User: The target is a putative bacterial thiol peroxidase, and the binder is a 66-residue minibinder.

Target sequence: MARSGAVTFKGSPMTLLGDELKVGANAPEFTLHYFEGGLKTITLADLKGKPSILSIVPSLDTGICQLQTKRFNTELAALGDKINAVTVSRDLPFAMNRFCGAEDIKSMKVGSDYQSGEFGSKFGLTIDELKLLARAVYVLDANGKVVYAEIVPEVAQEPNYGPALEALKAQL

Starting design: GDEEEDEYEILEGYDSRDLRDFIEFVKAFKEGQIDKDELKNIYEAAKSRVPEEQQEELEEEYKKAI

Predicted structure:
Amino acid sequence: MARSGAVTFKGSPMTLLGDELKVGANAPEFTLHYFEGGLKTITLADLKGKPSILSIVPSLDTGICQLQTKRFNTELAALGDKINAVTVSRDLPFAMNRFCGAEDIKSMKVGSDYQSGEFGSKFGLTIDELKLLARAVYVLDANGKVVYAEIVPEVAQEPNYGPALEALKAQL
Amino acid sequence: GDEEEDEYEILEGYDSRDLRDFIEFVKAFKEGQIDKDELKNIYEAAKSRVPEEQQEELEEEYKKAI
């Protein structure tokens, strides 16, 4: 299902593909990829058992996406192993590693939707015109249920960090 | 304020860097860090994203690697 005008990019309307994943729904299974001496995966099953925050960005090679990732990295440092924190984009895994190494990201894992695009399609976050993910923040409880969701209406703007962090902490 | 390499630069940088990043994966393949099926998956992803003028170079790099 195509949702025409669901977000804007610098004011220009963009189309999101798929159905919106809403608060109260169970997150669908997905596989994200990262590179660490080989290609490895992060799945929904890997996240269950702890609450999780998914920081979703169009590309880590851009400034606003880097600000979002660094902001969550800073804010989540005190929560440690009590939560899962994953930055999600469609970047190839090398690009994601390059950012994390350069910026000393320790509180966030990175996971790429490059291979099948299933994360984007199942979350309804793929921007048809750009073939990138919209900017979004999702919080999942320990069972994988969505307890917070923000799809940022203008892709070039940062998300609301406070409400997402409050929703995550409420799950502890 | 600043352009923060906004969405114009995302599109341009993302496209050009996918070819460069693929070449890095070819190196990883030659070093045994990824297998042939993994390289193919990365190739298909890069193919869907690089500009048309880079498609031939991408395919040549893949064919040389396998």
């Amino acid at each position: 299902m195509a949702r025409s005008g669901a977000v804007t990019f610098k004011g220009s309307p963009m189309t999101l593909l798929g159905d919106e994943l809403k608060v109260g729904a169970n997150a669908p299974e997905f596989t994200l990829h990262y590179f660490e001496g080989g290609l490895k995966t992060i799945t929904l099953a890997d996240l269950k058992g702890k609450p999780s925050i998914l920081s979703i960005v169009p590309s880590l090679d851009t400034g606003i996406c880097q600000l979002q990732t660094k902001r969550f990295n800073t804010e989540l440092a005190a929560l440690g192993d009590k939560i899962n924190a994953v930055t999600v984009s469609r970047d190839l895994p090398f690009a994601m590693n390059r950012f994390c190494g350069a910026e000393d990201i320790k509180s966030m894992k990175v996971g790429s939707d490059y291979q099948s695009g299933e994360f984007g399609s199942k979350f309804g976050l793929t921007i048809d015109e750009l073939k990138l993910l919209a900017r979004a923040v999702y919080v999942l409880d320990a069972n994988g249920k969505v307890v917070y969701a923000e799809i940022v209406p203008e892709v070039a703007q940062e998300p609301n960090y406070g409400p997402a962090l409050e929703a995550l902490k409420a799950q502890l | 304020g600043d352009e923060e390499e906004d969405e114009y630069e995302i599109l341009e940088g993302y496209d050009s860097r996918d070819l460069r990043d693929f070449i890095e994966f070819v190196k990883a393949f030659k070093e045994g860090q990824i297998d042939k099926d993994e390289l193919k998956n990365i190739y298909e992803a890069a193919k869907s994203r690089v500009p048309e003028e880079q498609q031939e170079e991408l395919e040549e790099e893949y064919k040389k690697a396998i």

How does this design sit on the target?

Expert: The modelling cannot place it reliably, so it has no dependable contacts. Every structure and binding verdict here is a prediction from a modelled interface, not a measurement.

User: The first trial is L11V+F25W, in the binder's first helix. Which direction would binding move?

Expert: Downward, the prediction says. The variant has no reliable placement either, so contacts cannot explain the drop.

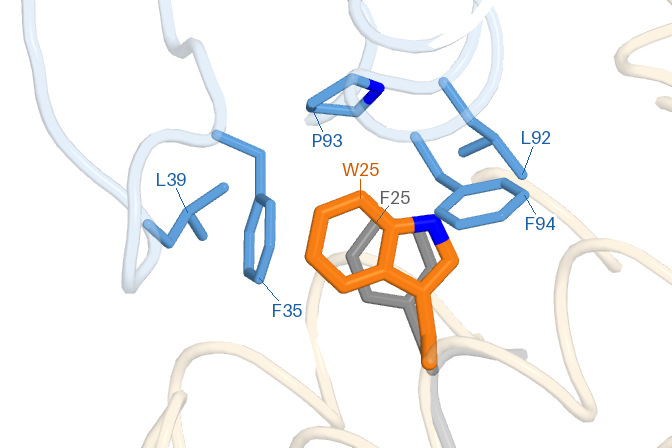
F25W near target Leu92, Pro93 and Phe94, with the old side chain gray, the new one orange and target residues blue. These views use one predicted model apiece and draw its polar contacts as dashes; the text goes by what most predictions agree on, which may be fewer bonds.

User: How does R17V+D18N+E38R, spanning the first and second helices, look for binding?

Expert: Poor; predicted binding deteriorates. The charges change, but with the pose still uncertain, no cause can be singled out.

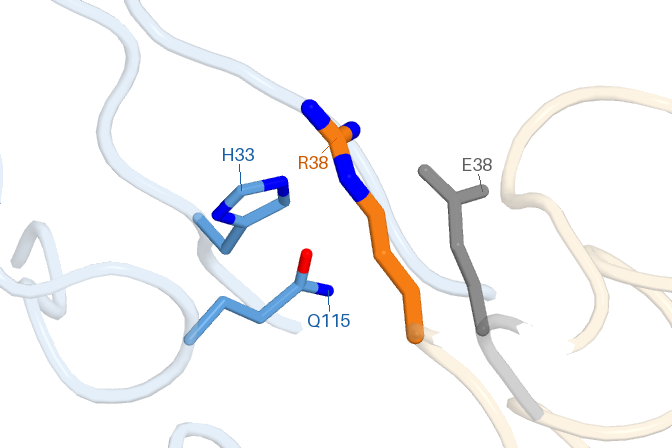
E38R near target His33 and Gln115, with the old binder overlaid on the new pose.

User: Does E7D+I34L+A45P, in the first helix, a loop and the second helix respectively, reduce the hold on the target?

Expert: No, the predicted hold is about the same, and the binder remains unplaced.

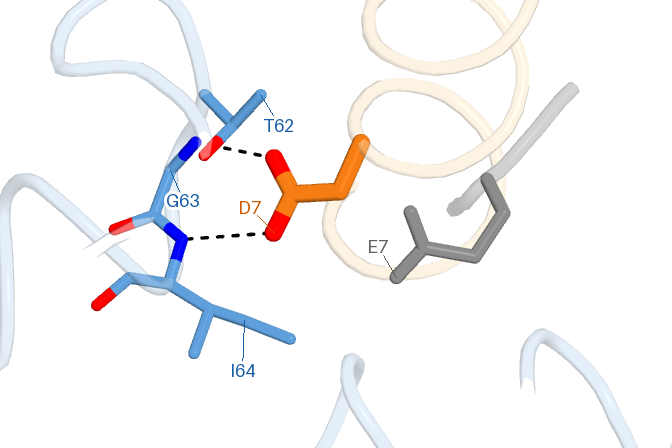
E7D near target Thr62, Gly63 and Ile64, with the old binder overlaid on the new pose.

User: Is E7D+D18E, exchanging acidic residues in the first helix, deleterious to binding?

Expert: No, it is predicted to be neutral. Both substitutions preserve charge, and no clear pose emerges. The starting design remains the running best.

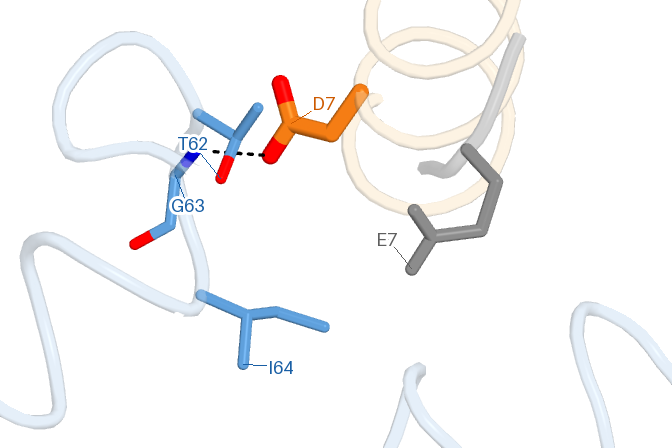
E7D beside target Thr62, Gly63 and Ile64, with the old binder superimposed on the new pose.

User: I42V shortens a second-helix side chain with no established contacts. Is it predicted to improve on the running best?

Expert: Yes, and it is carried forward. The binder now has a credible pose, with its Val42 resting against target Leu92 and Tyr114. Losing a methyl group may let the helix settle closer to this hydrophobic patch.

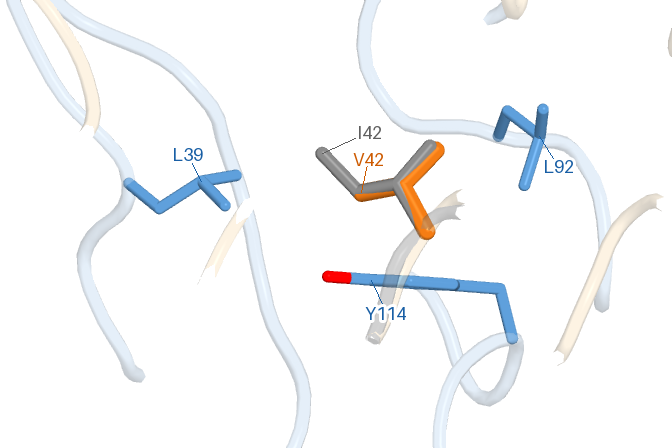
I42V with target Leu39, Leu92 and Tyr114.

User: Binder Glu7 hydrogen-bonds to target Thr62 and the Gly63 and Ile64 backbone, forms a salt bridge with Arg135, and touches Ala156. With E7W, where would binding go?

Expert: Probably nowhere; the prediction stays flat. Binder Trp7 lies against target Phe9, Pro58, Thr62 and Val155, while binder Leu11 loses contact with Pro58 and Thr62. The new nonpolar packing may roughly offset the losses.

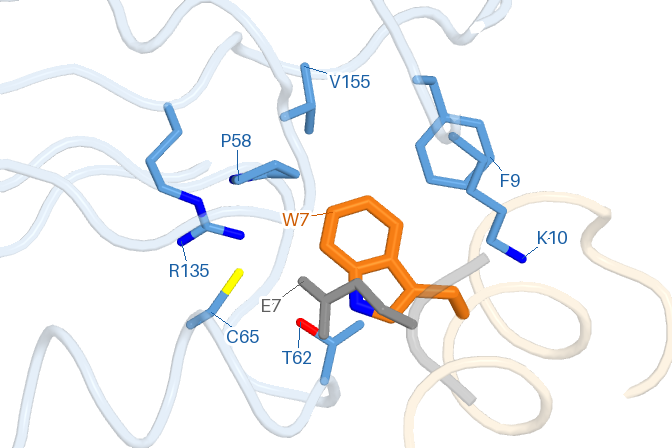
E7W with target Phe9, Pro58, Thr62, Arg135 and Val155.

User: Binder Asn41, in the second helix, touches target Gln115. How does N41P look?

Expert: Unremarkable, with predicted binding essentially unchanged. Proline also touches target Gln115, suggesting that this contact needs no side-chain amide.

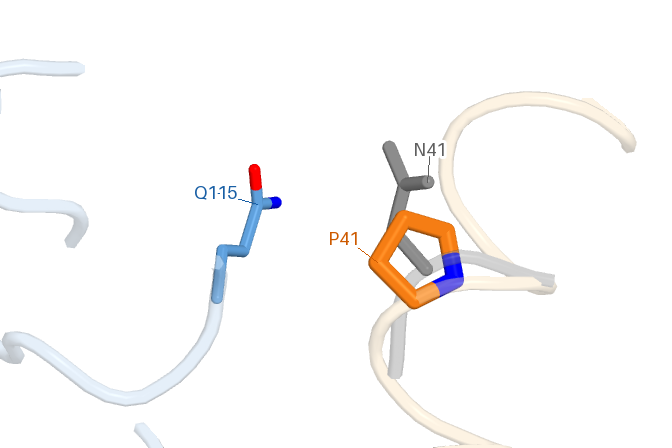
N41P with target Gln115.

User: Binder Arg17 forms a salt bridge with target Asp61. Does R17V weaken the hold?

Expert: No, the modelled hold is little affected. Valine makes no lasting target contact, so the bridge seems dispensable, perhaps because water competes for both charges.

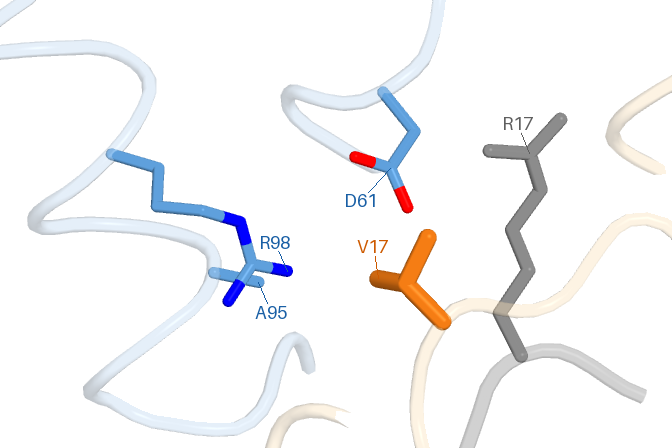
R17V with target Asp61, Ala95 and Arg98.

User: In the first helix, binder Ile10 touches target Thr62, and binder Glu24 touches target Phe94. Is I10F+E24D deleterious?

Expert: Yes, according to the prediction. Binder Phe10 meets target Phe9 and Leu130 instead, and binder Asp24 keeps its contact while adding a salt bridge to target Arg98. However, binder Glu7 loses its links to target Gly63 and Arg135. The bulky ring may displace the helix, though neither substitution is tested alone.

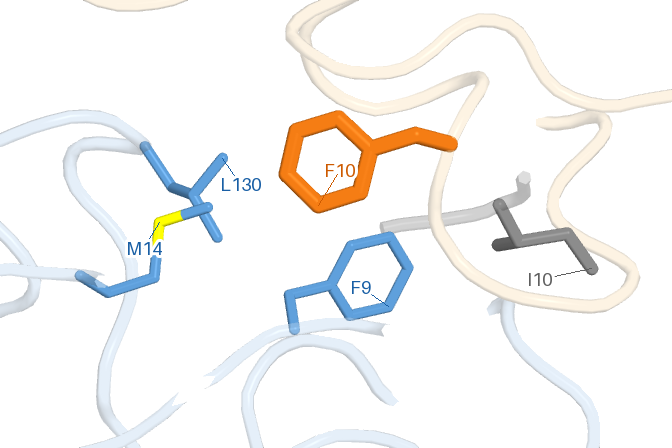
I10F near target Phe9, Met14 and Leu130, with the old binder overlaid on the new pose.

User: Binder Glu3 has no consistent target contact, Asp18 touches target Leu92, and binder Arg20 lies near target Arg98. Is E3S+D18N+R20P an improvement?

Expert: Yes, a predicted improvement, and all three substitutions enter the running best. Binder Ser3 and Pro20 make no stable target contacts, and Asn18 only grazes target Leu92. Binder Tyr8 and Arg49 gain hydrogen bonds to the backbones of target Lys10 and Tyr114, respectively. Removing repulsion between the arginines plausibly helps, but the credit cannot be divided.

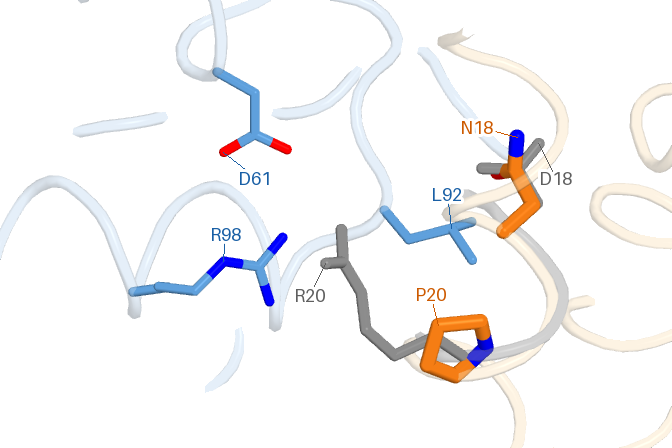
D18N and R20P with target Asp61, Leu92 and Arg98.

User: Binder Ile10, Gln33 and Glu38 touch target Thr62, Phe35 and Leu39, respectively. Which way would I10V+Q33K+E38Y move binding?

Expert: Sharply downward, in the prediction. The binder no longer has a reliable pose. Separate contact points change together, so the responsible substitution is unknown.

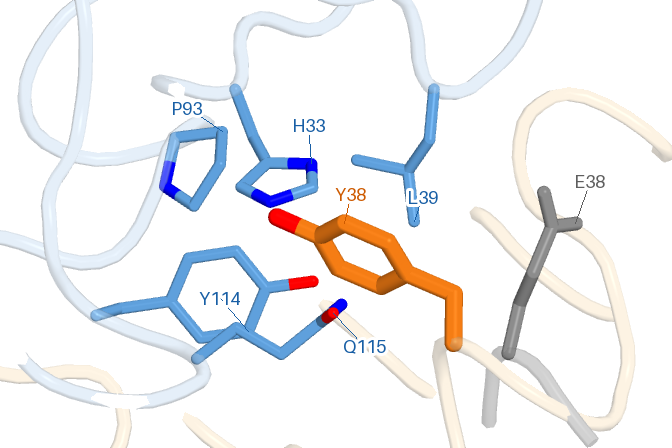
E38Y near target Leu39, Pro93 and Tyr114, with the variant overlaid on the earlier design's pose.

User: Binder Tyr14, in the first helix, lies against target Ser59, Asp91 and Leu132 and hydrogen-bonds to the Arg90 backbone. How does Y14F look?

Expert: Very promising: predicted binding improves greatly, making this the running best. The ring keeps its neighbors without the hydrogen bond. Binder Glu4, Tyr8 and Leu11 gain contacts with target Ala156, Glu154 and Pro58, respectively. The hydroxyl may cost more to bury than its bond repays, or keep the helix from seating fully.

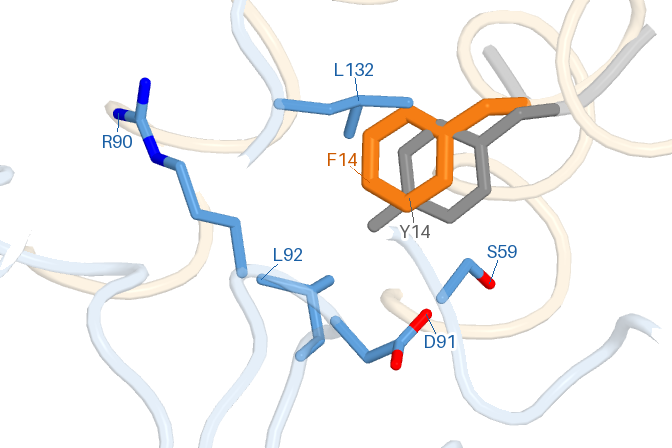
Y14F with target Ser59, Arg90, Asp91, Leu92 and Leu132.

User: Binder Asn41 still touches target Gln115. Does N41P reduce the hold in this background?

Expert: No, the computed hold is about the same. Proline again keeps the contact, and may be tolerated because it sits early in the helix, where its missing backbone NH matters less. It is not carried forward here.

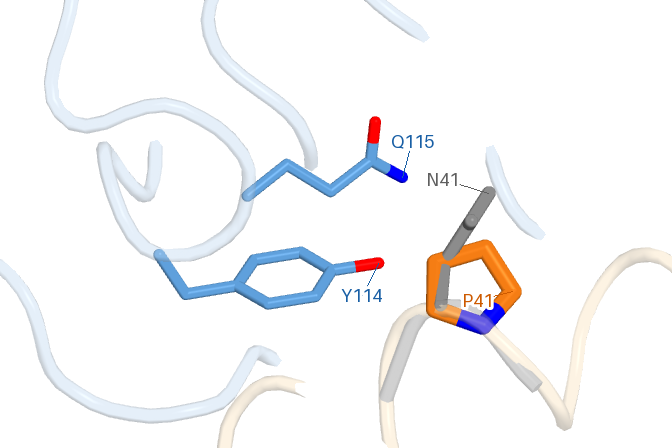
N41P with target Tyr114 and Gln115.

User: N41P+V42A also trims binder Val42, which rests against target Leu92 and Tyr114. Is the pair deleterious?

Expert: No; it is predicted to be advantageous, and both substitutions are kept. Binder Pro41 still touches target Gln115, while binder Ala42 just brushes target Tyr114. Since N41P alone is neutral, V42A probably drives the gain, at least alongside proline. Added contacts do not explain it; a smaller side chain may ease crowding, as with I42V.

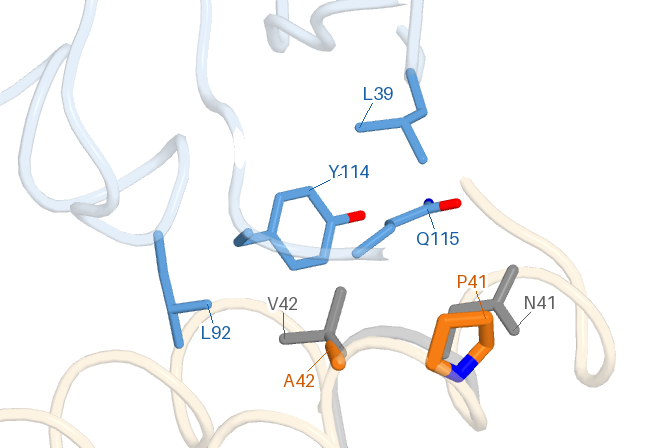
N41P and V42A with target Leu39, Leu92, Tyr114 and Gln115.

User: Binder Phe25, in the first helix, nestles against target Pro93, Phe94 and Tyr114. Is F25D an improvement on the running best?

Expert: No, a large predicted step backward, leaving no dependable pose. Aspartate removes the aromatic surface and brings a charge to a hydrophobic patch, which likely costs the binder an anchor.

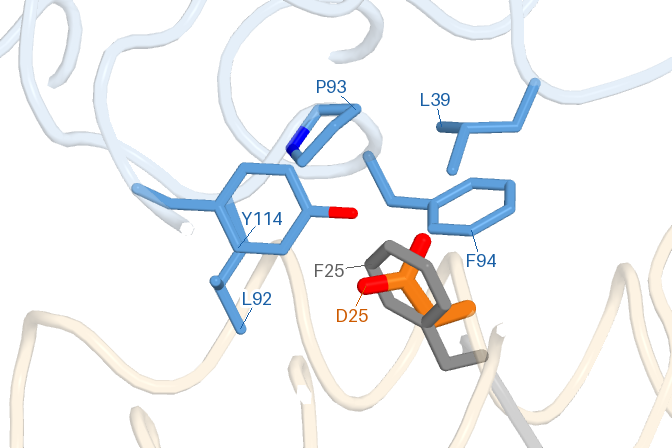
F25D near target Pro93, Phe94 and Tyr114, with the variant overlaid on the earlier design's pose.

User: Binder Asp6 has no regular target contact, and Glu7 bonds to target Thr62, Ile64 and Arg135. Binder Asp21 touches target Leu92 and pairs with Arg98, close to the like-charged Asp61. Where would D6N+E7I+D21A take binding?

Expert: Far downward, by prediction. The pose shifts: binder Asn6 skims target Lys10, binder Ile7 meets target Met14, and binder Ala21 retains only target Leu92. Binder Tyr8 leaves target Phe9 and Lys10. Losing polar anchors at both 7 and 21 may let the helix slide, but E7W is tolerated earlier, so losing the glutamate is not a sufficient explanation.

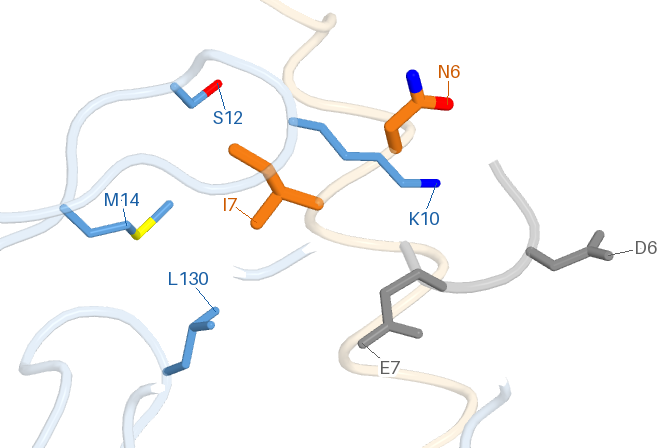
E7I and D6N near target Lys10, Ser12, Met14 and Leu130, with the old binder overlaid on the new pose.

User: Binder Ala45, in the second helix, sits against target Tyr114. How does A45L look?

Expert: Very poor; predicted binding deteriorates sharply. Leucine still touches target Tyr114, binder Ala42 packs against it too, and binder Arg49 gains a hydrogen bond to the target Lys131 backbone. These contacts do not explain the drop, though leucine may be too bulky for a close fit.

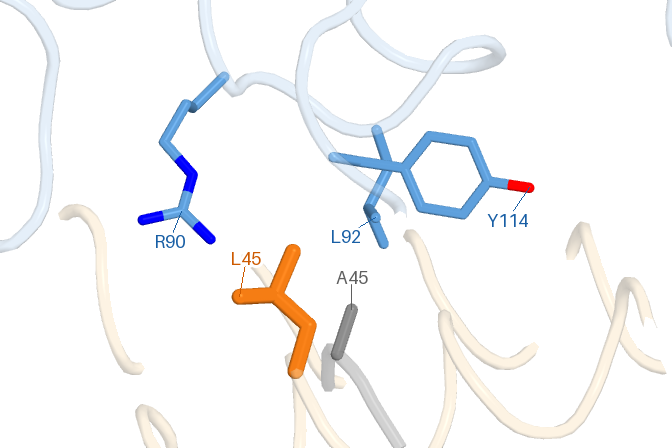
A45L with target Arg90, Leu92 and Tyr114.

User: Which design is best overall?

Expert: The one carrying E3S+Y14F+D18N+R20P+N41P+V42A. Its modelled interface is confident, and its predicted binding is far better than the start's.

Final design: GDSEEDEYEILEGFDSRNLPDFIEFVKAFKEGQIDKDELKPAYEAAKSRVPEEQQEELEEEYKKAI

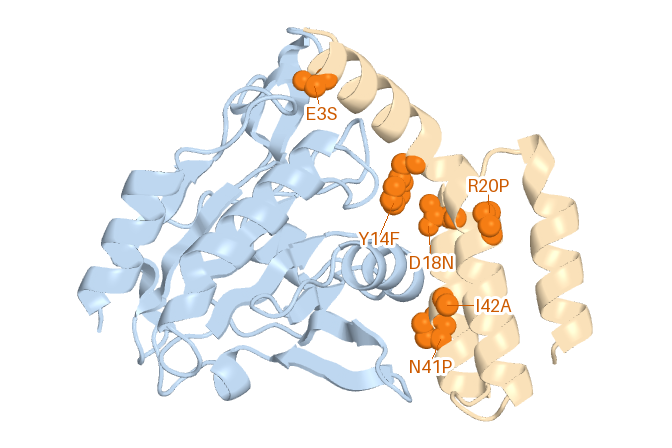
The final complex, with the target pale blue, the binder pale orange and side chains differing from the start as orange spheres.

User: What does this target want from a binder?

Expert: The predictions favor a long first helix presenting aromatic rings: Phe14, without a hydroxyl, against target Ser59, Asp91 and Leu132, and Phe25 against target Pro93, Phe94 and Tyr114. Binder Tyr8, Ile10 and Leu11 extend the packing across target Phe9, Pro58 and Thr62.

Polar contacts appear more negotiable. Binder Glu7 engages target Thr62 and Arg135, though tryptophan does about as well, and binder Arg17 seems replaceable. Near target Arg98, the predictions lean toward keeping binder Asp21 and avoiding a positive charge at 20, although that evidence comes from combined substitutions.

On the second helix, they favor small side chains facing target Tyr114, with alanine at both 42 and 45, while 41 accepts asparagine or proline. The clearest things to avoid are aspartate at 25 and a bulky residue such as leucine at 45.